The target was a zinc-finger-containing domain protein. Its binding site spanned a helical surface, a short stretch of strand and the neighbouring loops, and the binder was a nanobody.

Target sequence: MKLTQYQQSVYSGLQCPYCKSETKVVSEKYIYGRSYKDRSMICCVNFPTCRSYVGTHEEDGSSLGRLANKTLRQFKNRAHEHFDKIWMEDYHTRSETYELLSEYLEIPVDYTHIGFFNEETCKKVIDWSIKTYKDLKN

Starting nanobody: QVQLVESGGGLVQAEGSLRLSCLVSGDTPSFNVWGWYRQAPGKQREFVARIWNNGDTFYADSVRGRFTISKDNSKKTLYLQMGSLQPEDTAVYYCRLDFINEYWGQGTQVTVSS

Computed backbone of the complex, before any changes:
Amino acid sequence: MKLTQYQQSVYSGLQCPYCKSETKVVSEKYIYGRSYKDRSMICCVNFPTCRSYVGTHEEDGSSLGRLANKTLRQFKNRAHEHFDKIWMEDYHTRSETYELLSEYLEIPVDYTHIGFFNEETCKKVIDWSIKTYKDLKN
Amino acid sequence: QVQLVESGGGLVQAEGSLRLSCLVSGDTPSFNVWGWYRQAPGKQREFVARIWNNGDTFYADSVRGRFTISKDNSKKTLYLQMGSLQPEDTAVYYCRLDFINEYWGQGTQVTVSS
Repeated sequence: MKLTQYQQSVYSGLQCPYCKSETKVVSEKYIYGRSYKDRSMICCVNFPTCRSYVGTHEEDGSSLGRLANKTLRQFKNRAHEHFDKIWMEDYHTRSETYELLSEYLEIPVDYTHIGFFNEETCKKVIDWSIKTYKDLKN
Repeated sequence: QVQLVESGGGLVQAEGSLRLSCLVSGDTPSFNVWGWYRQAPGKQREFVARIWNNGDTFYADSVRGRFTISKDNSKKTLYLQMGSLQPEDTAVYYCRLDFINEYWGQGTQVTVSS
């Protein structure tokens, strides 16, 4: 699967998926009003009118993924909550769980990262994870 | 497609300076970020510096204050100005377009003698 330039720029935190505008590097204090980890964040240049942002990897400052508004951040948290249980409770390894999700979503493993997903995809992850966990538990 | 060619490496004495260049050719994306990485023999490739399209920069702790990343859009060239060089800066230096489908140059050797 070949990503479009738009997908690449959004997944890399270079383009806001809501405004389509550029992004900027800011402090956690700029976003939250205080600094928790003393790390950089990436937000829409229209922040705070557009309140989309994402964290960065501490070691190289690269984006953790797509900029997210409040709603998408909530979906990503729920997706992690339900998906991570499958491998954290040892029903499958982490790698196997991502492979199963990749097959379900029909997205290559290299691009199967919750940080890349929009709301629609996060909802699919949540639903799949809840059903999969329930089936494995029984 | 994008092609990247590094140059400007060489042998330099400790505390010396060197400027690396990365010639960019082809169609670059509208939204881009560029970086320099390096790899010493027997070690994993490590991040050095990053520059966003708007001019924002980020540096690895090991080079902060000594190295400066910049670009010249008219020359389609990315630069790494390296100062206060030490033997531990010895590595092959690579430029890169920081996208998911990443593009790398072939690298340029920098050797810092004591």

All structures and binding effects described here came from computation rather than measurement. Residues are numbered sequentially along each chain, without an antibody numbering scheme.

In the starting nanobody, CDR1 placed Pro29 against target Gln5, Val33 against target Leu14, and Phe31 across target Leu14, Gln15, Ser21 and Glu22. In CDR2, Trp52 met target Val25, while Arg50 made a salt bridge and a backbone hydrogen bond with target Asp60, which the binder's Phe58 and framework Phe47 also touched. In CDR3, Phe99 lay on target Gln8 and Leu14, and Ile100 sat among target Leu3, Tyr11, Tyr111 and Phe116. Each step mutated the best nanobody so far, called the reference, and was compared with it.

In the first step, S30E/W52Y was predicted to rank below the reference. Tyr52 kept the tryptophan's contact with target Val25, added Leu14 and hydrogen-bonded to the target backbone at Gly61. Glu30 lost the serine's faint touch on target Gln5. The contacts did not explain the decline, a reminder that an extra hydrogen bond need not improve a design.

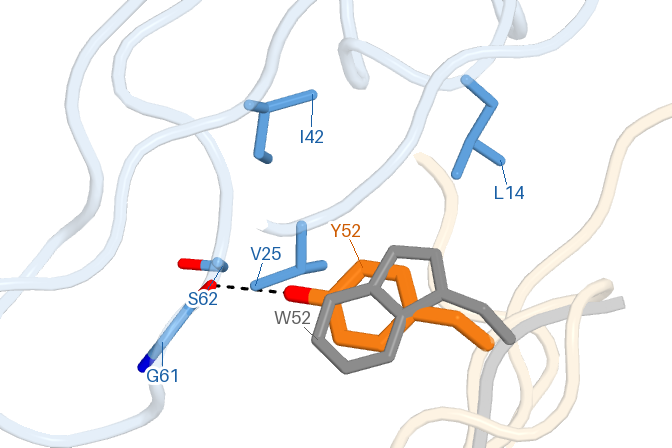
W52Y near target Leu14, Val25 and Gly61, with the old side chain gray, the new one orange and target residues blue. These views use one predicted model apiece and draw its polar contacts as dashes; the text goes by what most predictions agree on, which may be fewer bonds.

For N54Y/I100V, the prediction was weaker binding. Tyr54 in CDR2 settled against target Glu22, Thr23 and Val45, but Val100 lost all four of the isoleucine's partners and only grazed target Gln8. Valine is one carbon shorter, and leaving that hydrophobic patch probably cost more than the tyrosine supplied.

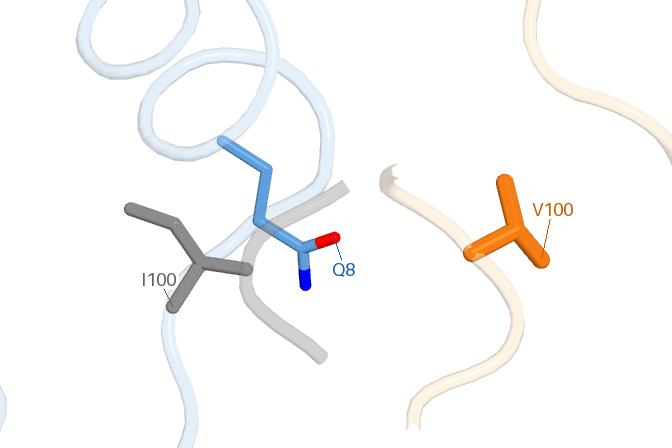
I100V beside target Gln8, with the old binder laid onto the new pose.

With P29I/F31T/N101Y, the complex was expected to form far less readily. Neither Ile29 nor Thr31 held a steady contact, and Tyr101 only brushed the target. Binder Ile100 also lost target Tyr11 and Tyr111, suggesting that the disturbance extended well beyond CDR1.

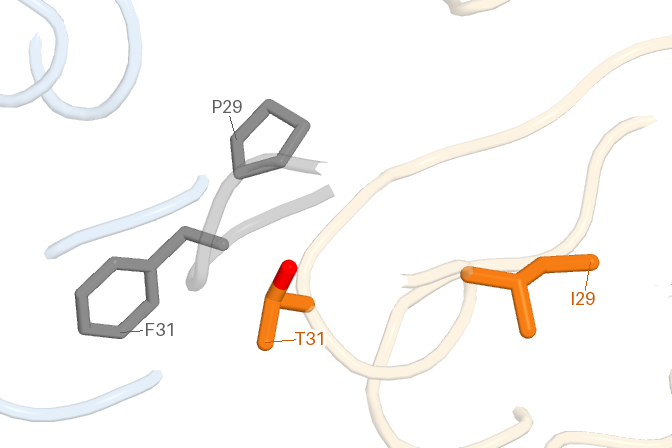
F31T and P29I, with the old binder laid onto the new pose and no target residue close enough to draw.

D56L/F99L was modelled as a much worse binder. Phe99 had rested on target Gln8 and Leu14, and Asp56 had skirted target Lys24 and Val25. The variant could not be placed reliably on the target, so neither leucine could be singled out.

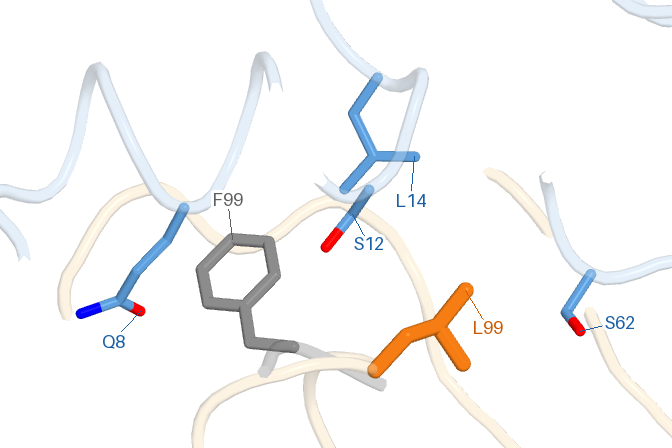
F99L laid onto the earlier pose, near target Gln8, Ser12 and Leu14.

The calculation placed F31W/N32K/W52V far below the reference, with no dependable binding geometry. The mutations enlarged the ring facing target Leu14 and Gln15, put a charge next to it, and removed the ring covering target Val25. Crowding at one site and lost coverage at the other were both plausible.

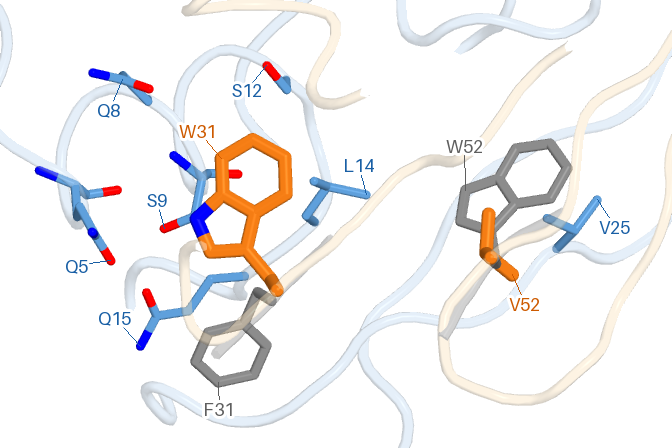
F31W and W52V laid onto the earlier pose, near target Leu14, Gln15 and Val25.

For P29V/F58I/F99T, predicted binding weakened sharply, and the arrangement of the complex became uncertain. Three rings that had contacted the target gave way to beta-branched side chains. Isoleucine may have been a poor substitute for the flat face of Phe58 on target Asp60 and Gly61, since glycine leaves backbone exposed for a ring to lie on.

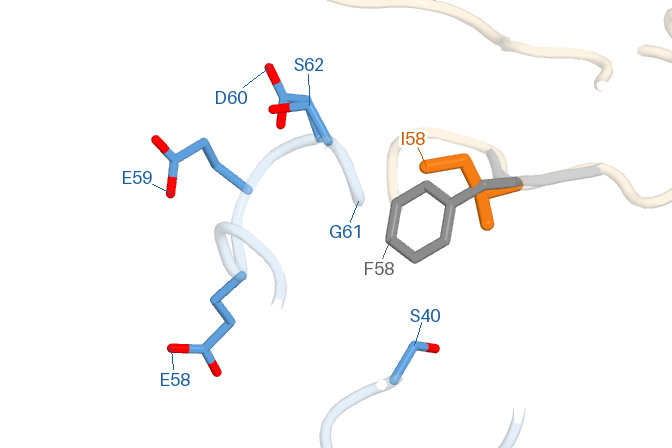
F58I laid onto the earlier pose, beside target Asp60 and Gly61.

After W52Y/N101T, the modelled complex formed far less readily and had no well-defined orientation. Asn101 had made only a glancing contact with target Gln8. Tyr52 had now appeared in two unfavorable variants, hinting that the broader tryptophan suited the surface at target Val25, although neither step isolated it.

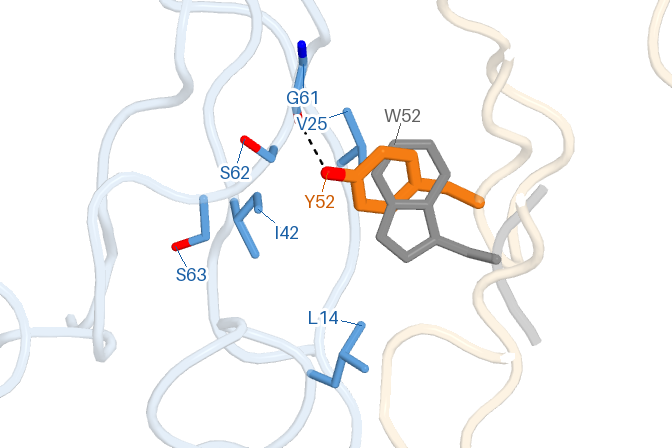
W52Y among target Leu14, Val25, Ile42 and Gly61.

S30R/D98A/I100V was predicted to be a much poorer binder, and its contacts could not be assigned with confidence. Ser30 and Asp98 had been marginal to the interface, whereas Ile100 had filled the hydrophobic patch. Valine was again a suspect, though the two charge changes could also have mattered.

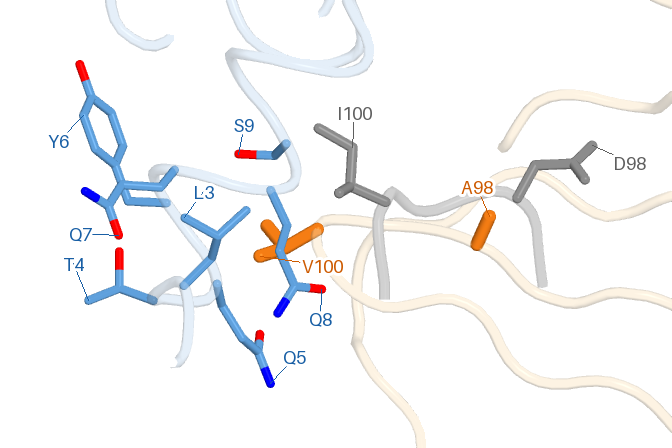
I100V and D98A laid onto the earlier pose, near target Leu3, Gln5 and Gln8.

Modelling put R50T/F58S/I100P far below the reference and yielded no trustworthy complex. Threonine could not reproduce the salt bridge to target Asp60, serine offered no ring to cover target Gly61, and proline constrained the CDR3 backbone. Any of these could have been damaging.

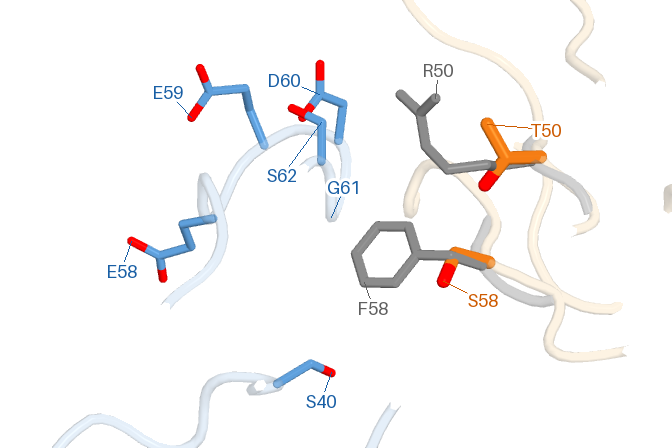
F58S and R50T laid onto the earlier pose, near target Asp60, Gly61 and Ser62.

For F99V/I100M, predicted binding improved, and the variant became the reference. The flexible Met100 kept target Leu3, Tyr11, Tyr111 and Phe116 and added Gln8, which binder Asn101 now also contacted. Val99 touched the target only lightly, so the phenylalanine there was evidently dispensable in this combination. The gain may have come from a better fit of CDR3 as a whole.

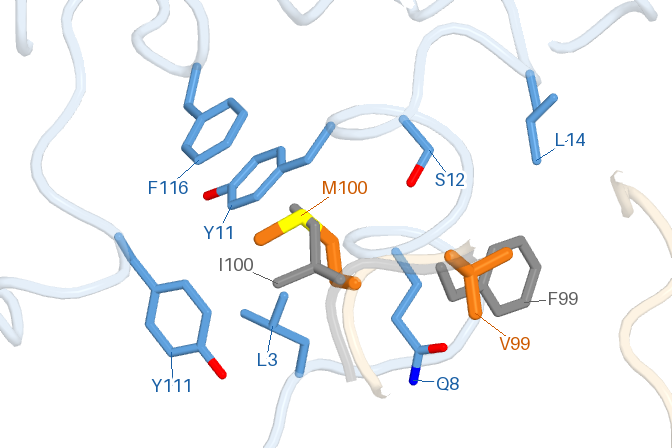
I100M and F99V with target Leu3, Gln8, Tyr11, Tyr111 and Phe116.

With F31L/V99D, the complex was predicted to form more readily, and both mutations were carried forward. Leu31 retained target Leu14, Gln15 and Glu22 while giving up Ser9 and Ser21. Asp99 lay at the fringe, near target Ser12 and Ser62, where a polar group may have been more comfortable than valine. Binder Asn101 lost target Gln8, and the contacts alone did not account for the improvement.

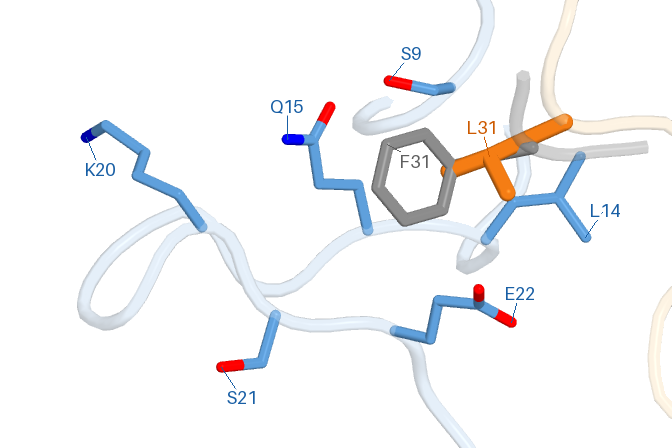
F31L against target Leu14, Gln15 and Glu22.

L31I/V33F was computed to be a far worse binder, with no reliable placement. Isoleucine moved the branch point toward the backbone at a position facing target Leu14, and phenylalanine added bulk where Val33 had just reached that same residue. Together they may have crowded this part of the site.

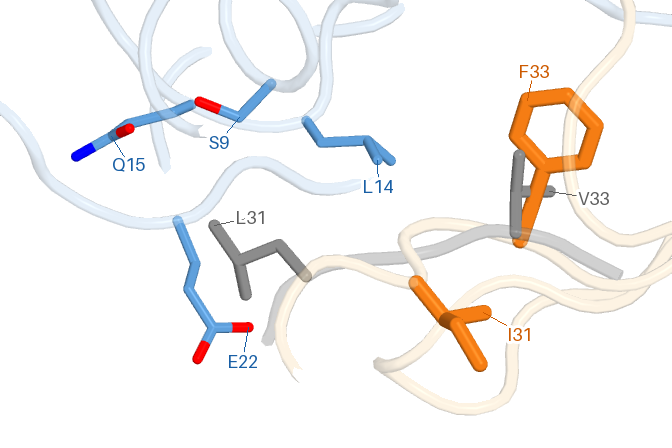
L31I and V33F laid onto the earlier pose, near target Ser9, Leu14, Gln15 and Glu22.

The prediction placed D56G/F58Y far below the reference. Asp56 had by now come to rest on target Val25 and hydrogen-bond to its backbone, and glycine lost both interactions. Tyr58 kept target Asp60 and Gly61 and added a hydrogen bond to the backbone of target Glu58. The missing side chain at 56, perhaps with a more flexible CDR2, was the likelier cause.

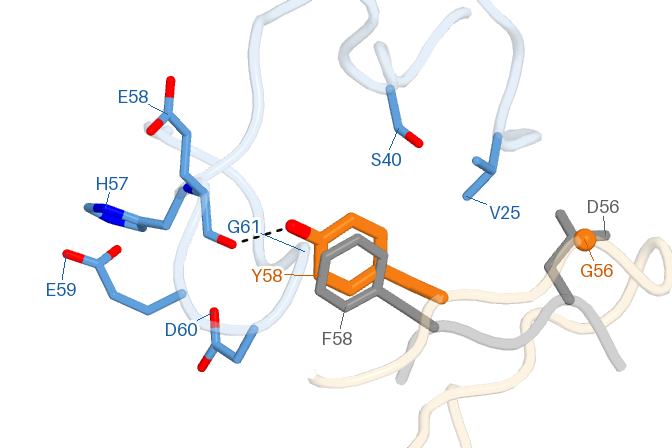
F58Y and D56G with target Val25, Glu58, Asp60 and Gly61.

For D98G/M100I/E102S, computed binding improved, making this the new reference. Gly98 gave up a hydrogen bond to target Gln8, the restored Ile100 held only target Tyr11 and Phe116, and position 102 made no steady contact before or after. However, binder Asn101 gained a hydrogen bond to target Tyr111. Removing two negative charges and introducing a glycine may have let CDR3 settle differently, but no single mutation could be credited.

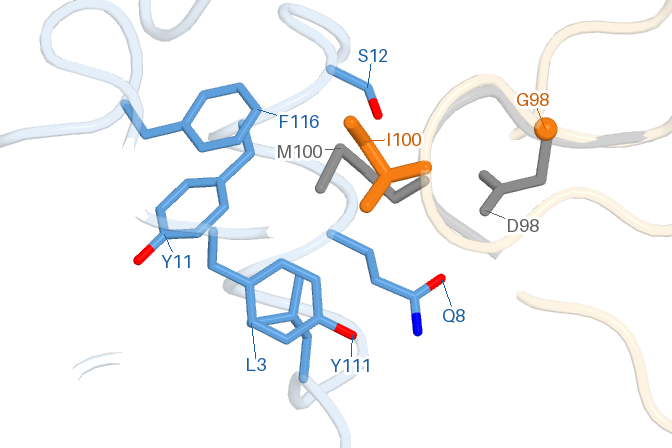
M100I and D98G near target Gln8, Tyr11, Tyr111 and Phe116.

After S30G/R50N/D56G, the complex was expected to form far less readily, and its geometry was unresolved. Arg50 and Asp56 had hydrogen-bonded to the target backbone at Asp60 and Val25, respectively, and had also packed against the target. Shortening both probably deprived CDR2 of support on two sides, whereas Ser30 had little contact to lose.

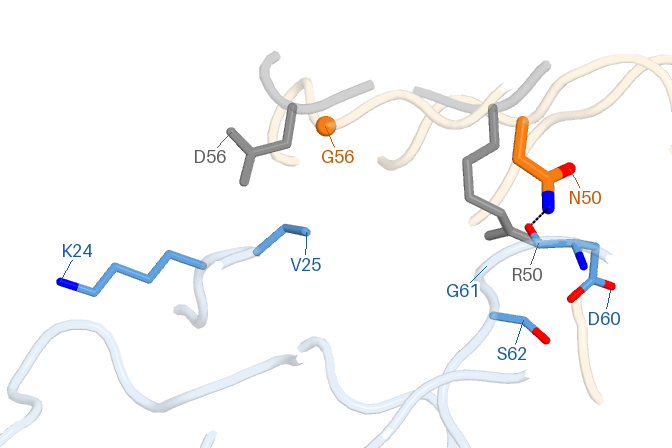
R50N and D56G with target Val25, Asp60, Gly61 and Ser62.

R50H/F58N was predicted to bind much more poorly, with no convincing fit to the target. Both original residues had engaged the target loop from Asp60 to Ser62. Histidine lacks the reach of arginine and is usually uncharged, while asparagine lacks an aromatic face. With both mutations confined to this region, the result pointed to the loop as an important anchorage.

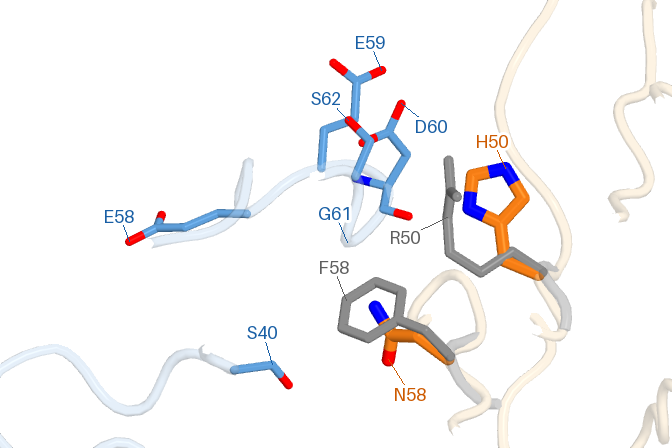
F58N and R50H laid onto the earlier pose, beside target Asp60, Gly61 and Ser62.

The calculation placed N53H/I100M about level with the reference, which was retained. His53 in CDR2 hydrogen-bonded to target Glu22, and Met100 added target Leu3, Gln8 and Tyr111 to the isoleucine's partners. The wider contact brought no clear benefit, perhaps because exposed hydrogen bonds compete with water and a flexible side chain is costly to immobilize.

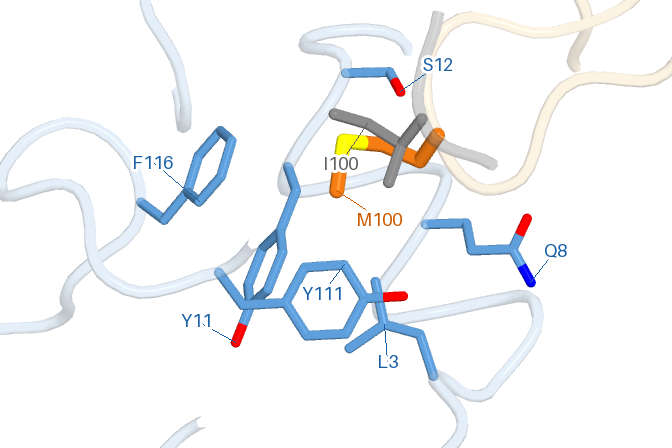
I100M among target Leu3, Gln8, Tyr11, Tyr111 and Phe116.

For L31Y/D56E, predicted binding was essentially unchanged, and the pair was not adopted. Tyr31 covered the same target residues as leucine and added a hydrogen bond to the backbone of target Lys20. Glu56 stayed against target Val25 but lost the hydrogen bond there. Either both mutations were tolerated or their effects cancelled.

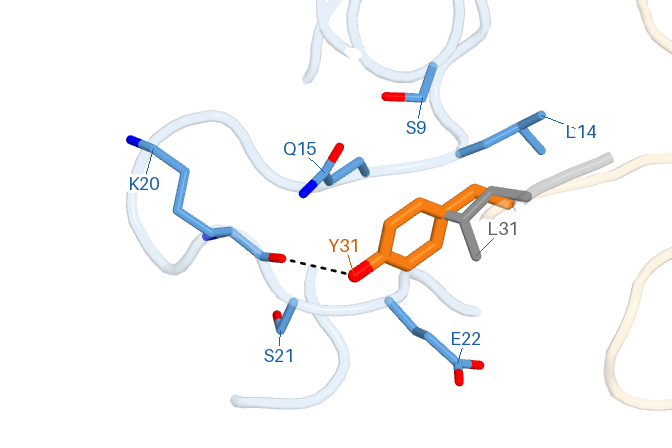
L31Y with target Ser9, Leu14, Gln15, Lys20 and Glu22.

The best design overall was the reference established by D98G/M100I/E102S. It differed from the start by F31L/D98G/F99D/E102S, position 100 having returned to isoleucine. It was predicted to bind far better than the starting nanobody, and its interface was modelled with confidence.

Final nanobody: QVQLVESGGGLVQAEGSLRLSCLVSGDTPSLNVWGWYRQAPGKQREFVARIWNNGDTFYADSVRGRFTISKDNSKKTLYLQMGSLQPEDTAVYYCRLGDINSYWGQGTQVTVSS

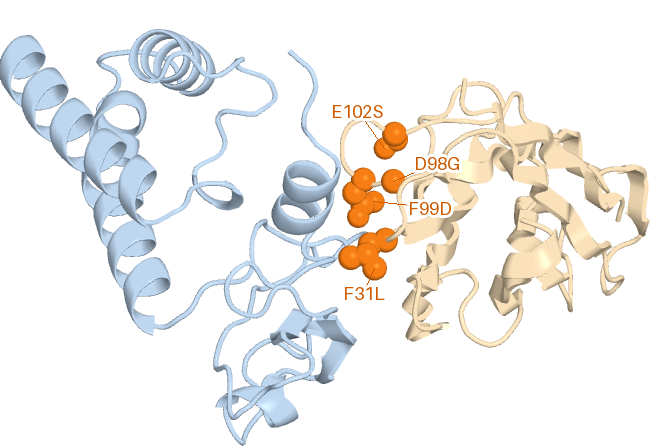
The whole final complex, with the target pale blue, the binder pale orange and side chains that differ from the start as orange spheres.

Taken together, the predictions favored a binder that held three regions of this target, although mutations always came in groups and individual preferences remained inferences. At the target's Asp60 loop and Val25, they favored an intact CDR2: the long, hydrogen-bonding Arg50, aromatic Trp52 and Phe58 alongside framework Phe47, and an acidic side chain at 56. Over target Leu14 and Gln15, they favored leucine at binder position 31, with tyrosine apparently tolerated, and Pro29 nearby on target Gln5. Against target Tyr11 and Phe116, they favored isoleucine or methionine at binder position 100, with small or polar neighbours and Asn101 able to reach target Tyr111.

The changes to avoid in the binder were shortening Arg50, replacing Trp52 or Phe58, and putting glycine or leucine at 56, valine or proline at 100, or tryptophan or a beta-branched residue at 31. Preserving these anchors while adjusting the CDR3 residues around them served predicted binding better than simply accumulating contacts.